# Substitutions in a minibinder against shikimate kinase

The target is shikimate kinase from Acidobacteriaceae.

Target sequence: MPLPSTIRRIVLTGFMGAGKSTTGALLAQTLGWRFIDSDAAIEARTGRPIGKIFAEDGEAAFRVVEADTIREHTRGQDLVLALGGGAMEHLRTRDVLKSLDETRVVFLDAPLEVMVARCVAQPEAAERPVLADRDGLLVRLTNRLPHYRTAHLTVSTADLTPEKVAERILWELSGTHSEAMRTDEKGLPKQ

Starting binder sequence: MTKEEFKEYVKKRAAKFKAQISEMLRERFRKKYPEKKTLDELYEKWKSGEYTIADAIINALIYL

The two are predicted to dock like this:
Amino acid sequence: MPLPSTIRRIVLTGFMGAGKSTTGALLAQTLGWRFIDSDAAIEARTGRPIGKIFAEDGEAAFRVVEADTIREHTRGQDLVLALGGGAMEHLRTRDVLKSLDETRVVFLDAPLEVMVARCVAQPEAAERPVLADRDGLLVRLTNRLPHYRTAHLTVSTADLTPEKVAERILWELSGTHSEAMRTDEKGLPKQ
Amino acid sequence: MTKEEFKEYVKKRAAKFKAQISEMLRERFRKKYPEKKTLDELYEKWKSGEYTIADAIINALIYL
């Protein structure tokens, strides 16, 4: 499905385990666009692992670097950008995204149980700081959810492979049927 | 993977994640997995394809 010429960037948001990087890479490959994972971009920019930045500088400093990194990369077009799970909590990042023309923010959604199952099944090397906060997972999702819901499009990933998620995103953004879906599904941010 | 390798892997992963799952989330998983299963039972369900490896690990961790 070809995208409207008015869409030159796709930004993926969602909680950990939503498949943003896997889906994003597939989506970019299909479009012939660049793919950028914001966490990887931050590490490249700073020369430091994300975990070290959190531990040494704190979350507030990390969110500033995150917002600046997102701003830098979104100056370009033909981009699929996968955001870190907490990026939408920070007003600076939300302001950057709201200022962009030709951009669609897509929330990849799944039930918390599904996202935890994906994390548990992952190889041991992929430890996430969010899982280390055992009493905060549901609270973190609850605090983030209103911000995720400001996305232009929400796609449920629970029953879909990453390939099917990418296909669904392209189908929804293709233009001819998306407007009818907007009014029924609350897929675009309003209110 | 052998039966013994499976049981050790599931036990190790469950122990690792036990402290990271809140009581609220445990209750939600208990609705999906209402009965504790032994490691032998989890192996049989995984071997048959009824359970994914995640199903087995989650069942084990919520009843530890």

Every structure and effect described here is computed, and none has been confirmed by experiment.

## The face of binder helix 1

The first variant combines K16F, F17L, L25F and R28Q, and is predicted to destabilize the complex severely. In the starting design, the initial template, binder K16 forms salt bridges with target E124 and E127, and binder R28 forms one with target E113. Binder F17 rests on target V120 and L131, and binder L25 on target L112. The variant has no reliable pose. Removing both positive charges while reshaping the hydrophobic face may be too much at once.

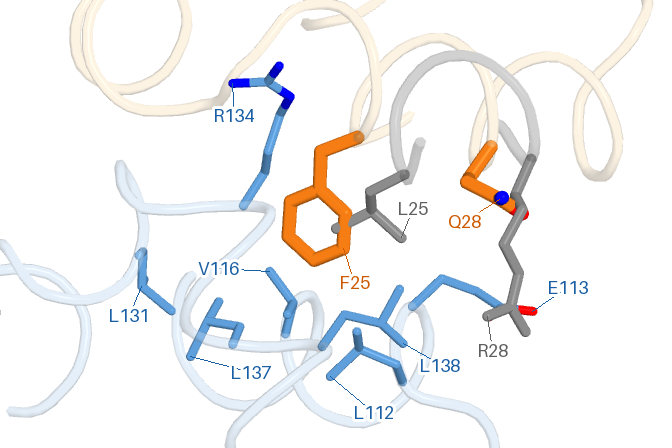
L25F and R28Q near target L112, E113 and V116, with old side chains in gray, new ones in orange and target residues in blue. In every panel, a dashed line is a polar contact in that particular model; some don't hold up in repeat predictions, and the text doesn't count them.

With K12Y, K16Y, F17A and A19D, computed binding drops sharply. Binder K12 only grazes target E124 and binder A19 has no steady partner, so the likelier costs are the K16 salt bridges and the F17 ring. Alanine is too small to cover target V120 and L131 in the same way, though no dependable model is available to show this.

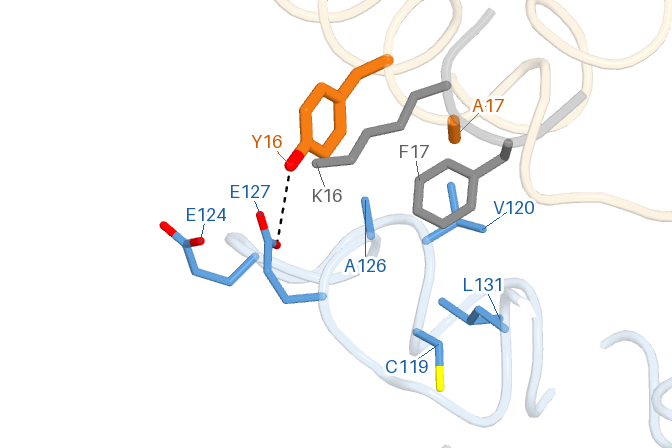
K16Y and F17A beside target V120, E124, E127 and L131.

Next come K16P, A19D and M24F, and predicted affinity falls steeply. Proline cannot pair with the target glutamates as binder K16 does, and phenylalanine replaces the flexible binder M24 that lies against target L138. The binder is no longer placed with confidence, and the three effects cannot be separated.

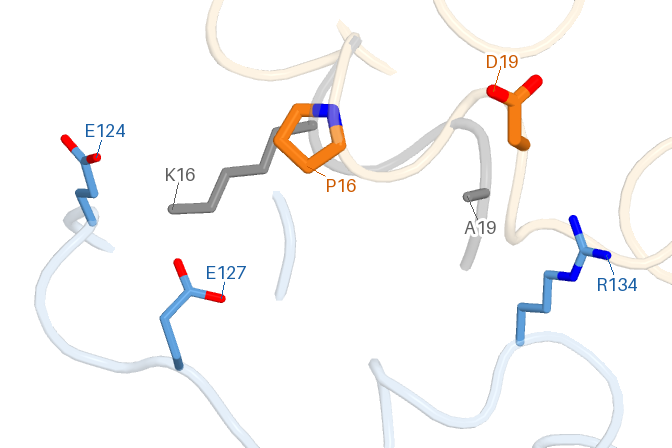
K16P and A19D with target E124, E127 and R134, the variant overlaid on the template's pose.

Q20A alone is predicted to stabilize the complex. Binder Q20 only brushes target L131, A132 and L137, whereas alanine packs against L131 and L137 and makes a backbone-to-backbone hydrogen bond with L137. Binder I21 also gains contact with target V116. Replacing a polar side chain with a compact nonpolar one probably lets the helix settle against these leucines. This variant becomes the template.

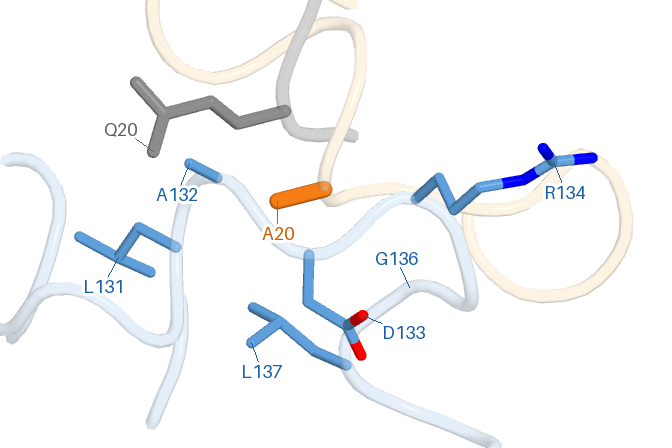
Q20A among target L131, A132, R134 and L137.

Computed binding goes far down with K12I, L25K, R28T and F29L, and no clear pose emerges. The set puts a charge where binder L25 meets target L112, removes the salt bridge from binder R28 to target E113, and takes away the ring of binder F29 from target E113 and V116. Any of these could contribute.

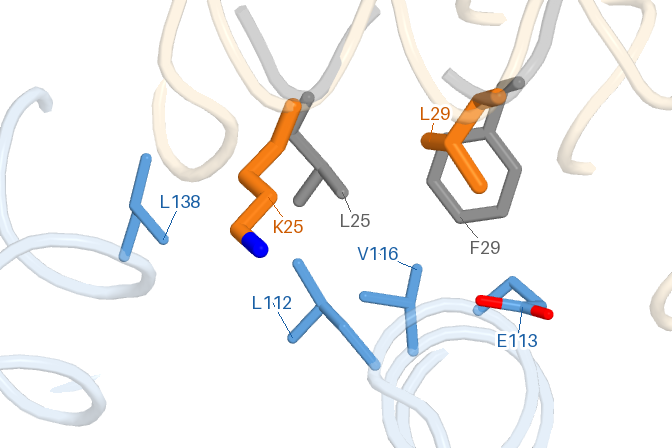
L25K and F29L near target L112, E113, V116 and L138.

A variant carrying A20I, E23D and M24F lowers predicted affinity. Binder E23 has no steady contact, but A20 sits close to target L131 and L137, and M24 lies on target L138. Enlarging both may crowd this arrangement, although the pose is too uncertain to tell.

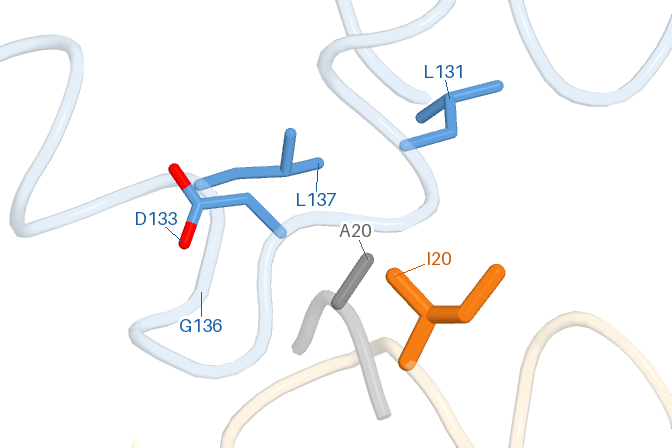
A20I beside target L131, D133, G136 and L137.

On its own, R28Y is predicted to destabilize the complex. Binder R28 packs on target E113 and forms a salt bridge with it; tyrosine instead offers a hydrogen bond to E113 and leans on target L112. Elsewhere, binder A20 loses its backbone bond to target L137, binder I21 leaves target V116, and binder I53 leaves target A121. On this template, the ring's new contacts apparently do not repay those losses.

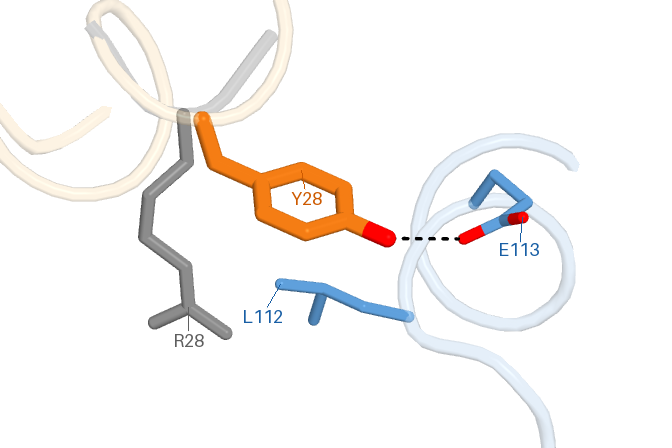
R28Y with target L112 and E113, the old binder overlaid on the new pose.

## The middle of helix 1 and its neighbors on helix 3

Together, I21Y, M24F and L61I raise predicted affinity. Binder I21 packs on target V116 and L137, while the tyrosine spans V116, L131 and R134 and hydrogen-bonds to the backbone of L131. Binder position 24 trades target L138 for L112, E113 and R134. On helix 3, binder I61 just reaches target V120, where leucine had no steady contact.

The pose shifts as well. Binder A20 now bonds through its backbone to target R134 instead of L137, binder F29 moves from target V116 to A117, and binder L25 leaves target L112. The new rings plausibly suit a surface made of hydrophobic residues and the nonpolar stems of charged ones. M24F also appears in earlier unfavorable variants, so the gain belongs to the combination, which is the new template.

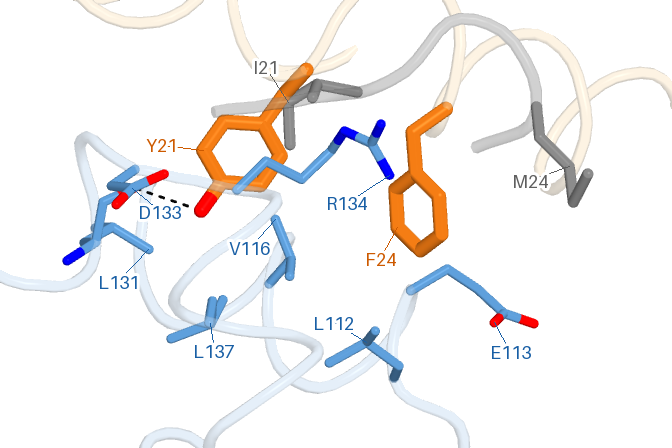
I21Y and M24F against target L112, E113, V116, L131 and R134, the old binder overlaid on the new pose.

The set K12M, F17Y, F29M and I61A sends computed binding sharply down, leaving no trustworthy pose. Binder K12 and I61 make only marginal contacts in the template. More probable causes are the hydroxyl added to binder F17, which faces nonpolar target V120 and L131, and the loss of the binder F29 ring from target E113 and A117.

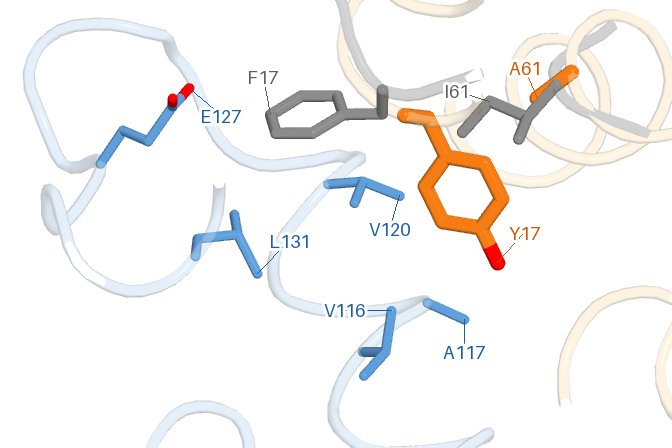
F17Y and I61A near target V116, A117, V120 and L131, the variant overlaid on the template's pose.

Pairing F29M with I58V is predicted to destabilize the complex greatly. Binder F29 and I58 both pack on target A117, from helix 1 and helix 3 respectively. A small target residue relies on its partners to fill the space around it, and trimming both may leave a gap. The variant's placement is too uncertain to check this.

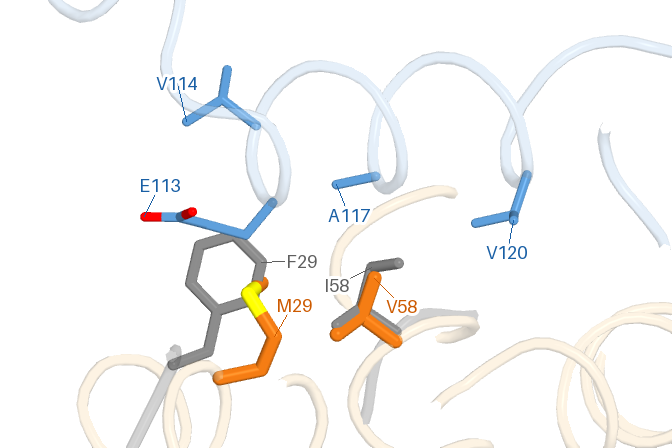
F29M and I58V around target E113, V114, A117 and V120, the variant overlaid on the template's pose.

Predicted affinity falls a long way with A20G, Y21M, I58F and I61V, and the pose is again unresolved. Methionine cannot supply the hydrogen bond from binder Y21 to the backbone of target L131. Glycine may also loosen helix 1 near target R134, and phenylalanine may be too bulky against target A117.

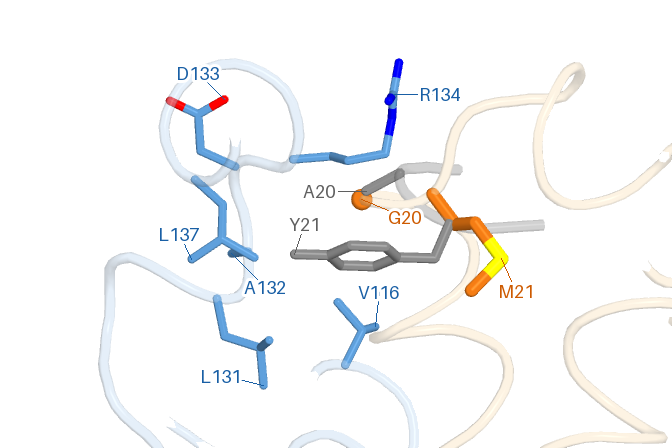
Y21M and A20G with target V116, L131, A132 and R134, the variant overlaid on the template's pose.

With A20I and I58V, computed binding goes up. Binder A20 contributes a backbone hydrogen bond to target R134, while isoleucine packs on target A132. Valine at binder position 58 keeps the contact with target A117. In addition, binder I57 meets target A121, and binder Y9 hydrogen-bonds to the backbone of target A121 and Q122.

Both substitutions fared poorly in other company. The shifted pose may now leave room for isoleucine, and the tolerance of valine here points to F29M, or its pairing with I58V, as the earlier problem. Both are carried into the template.

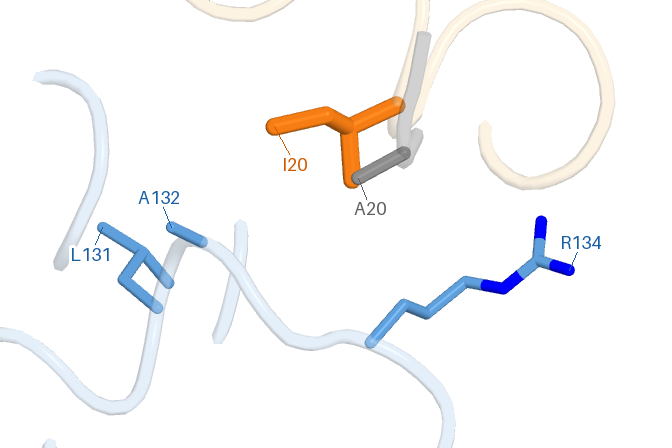
A20I next to target L131, A132 and R134.

## The ends of the binding face

Y9L, Y21F and F29M together bring a large fall in predicted affinity. The first two remove hydroxyls from binder tyrosines that bond to the target backbone, Y9 at A121 and Q122, and Y21 at L131. The third removes the ring lying across target E113, V114 and A117. Without a credible pose the costs cannot be apportioned, though every variant containing F29M has done badly.

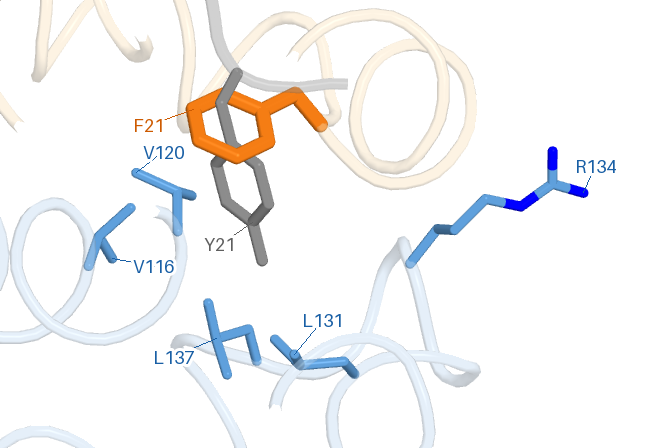
Y21F among target V116, V120, L131 and R134.

A variant with Y9L and R28Y is predicted to destabilize the complex strongly and finds no settled position. It gives up polar links at both ends of the face: the bonds from binder Y9 to the backbone of target A121 and Q122, and the salt bridge from binder R28 to target E113. Nothing evident compensates for them.

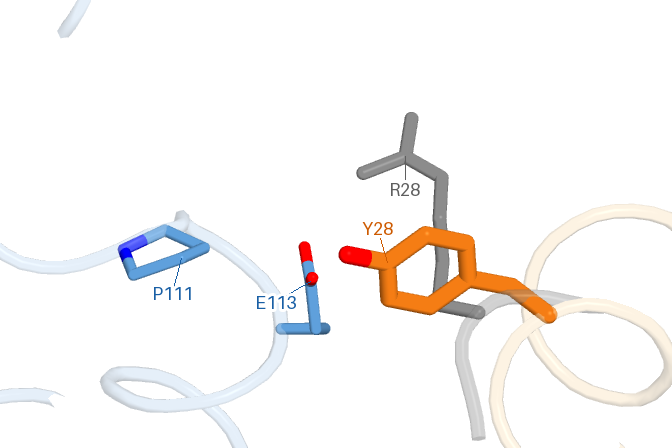
R28Y near target P111 and E113, the variant overlaid on the template's pose.

Computed binding goes steeply down with R13Y and F24K. Binder R13 hydrogen-bonds to the backbone of target V120 and Q122 and forms a salt bridge with target E127, a pattern tyrosine is unlikely to reproduce. Lysine replaces the binder F24 ring on target L112, E113 and R134, and could be repelled by that arginine. Both explanations are tentative because the variant has no reliable pose.

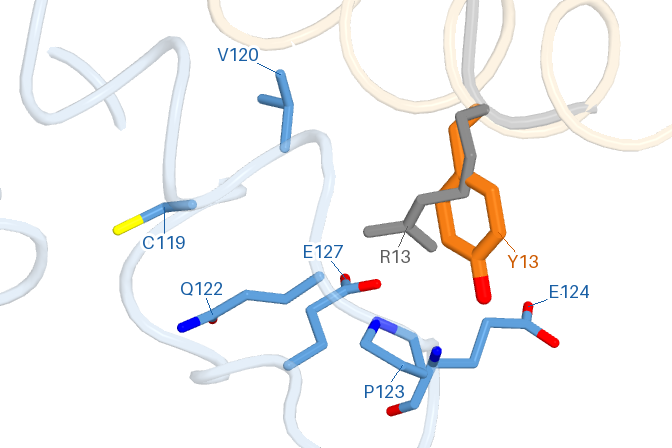
R13Y beside target V120, Q122, E124 and E127, the variant overlaid on the template's pose.

The combination K16P, R28Y, R30G and A54Q is predicted to stabilize the complex. Binder position 16 exchanges a salt bridge with target E127 for packing on target A126. Binder position 28 likewise gives up its salt bridge with target E113, and the tyrosine lies across P111, E113 and V114. Binder Q54 packs on target A117, R118 and A121, which alanine hardly reached. Binder position 30 has no steady contact before or after.

Binder R13 loses its salt bridge with target E127 but gains a bond to the backbone of target A121, while the binder Y9 hydrogen bonds disappear. Binder F17 gains target A125, and binder L25 gains target V116. Broader packing seems to outweigh the lost polar links. K16P and R28Y both occur in unfavorable variants too, so their value probably depends on the surrounding residues. All four substitutions are kept.

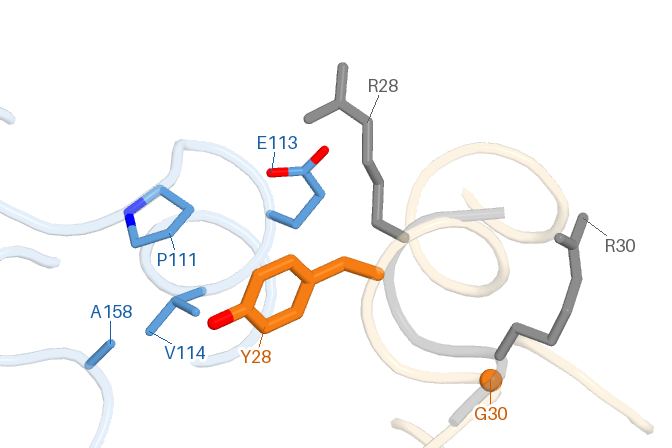
R28Y and R30G with target P111, E113, V114 and A158.

## The resulting complex

This last variant is the best design overall, with a confidently modelled interface and predicted affinity far above that of the start. Relative to the starting binder it carries K16P, Q20I, I21Y, M24F, R28Y, R30G, A54Q, I58V and L61I.

Final binder sequence: MTKEEFKEYVKKRAAPFKAIYSEFLREYFGKKYPEKKTLDELYEKWKSGEYTIQDAIVNAIIYL

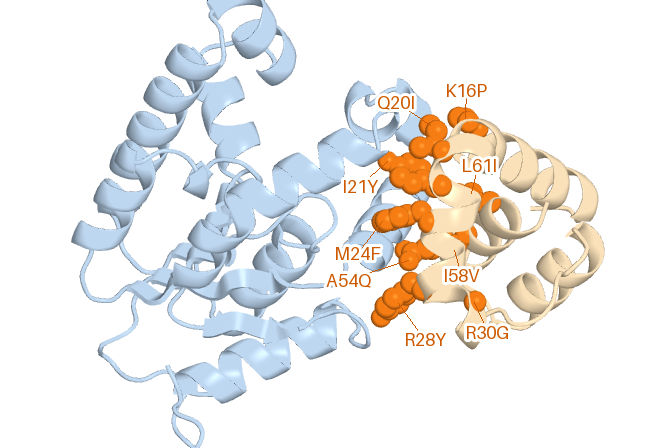
The whole final complex, with the target in pale blue, the binder in pale orange and side chains that differ from the start as orange spheres.

## What this target wants from a binder

The predictions favor a largely nonpolar, aromatic face along the target helix from L112 to A121 and the nearby L131, A132 and R134. At its center, binder F17 covers target V120 and L131, and binder Y21 combines packing with a hydrogen bond to the L131 backbone. Binder F24, L25, Y28 and F29 surround the stretch near target E113, and binder I20 covers target A132.

At the other end, the models favor arginine at binder position 13 to bond with the backbone of target V120, A121 and Q122, with binder P16 resting on target A126. On helix 3, they favor a side chain at position 54 long enough to lie along target A117, R118 and A121, and branched nonpolar residues at 57, 58 and 61.

The predictions argue against replacing binder R13, F17, Y21 or F29, or placing lysine at 24 or 25, although these changes were tested only in combinations. The starting salt bridges appear dispensable when enough packing replaces them. Substitutions such as K16P, A20I, M24F, R28Y and I58V are favored only in some settings, so each is best judged together with its neighbors and the pose they produce.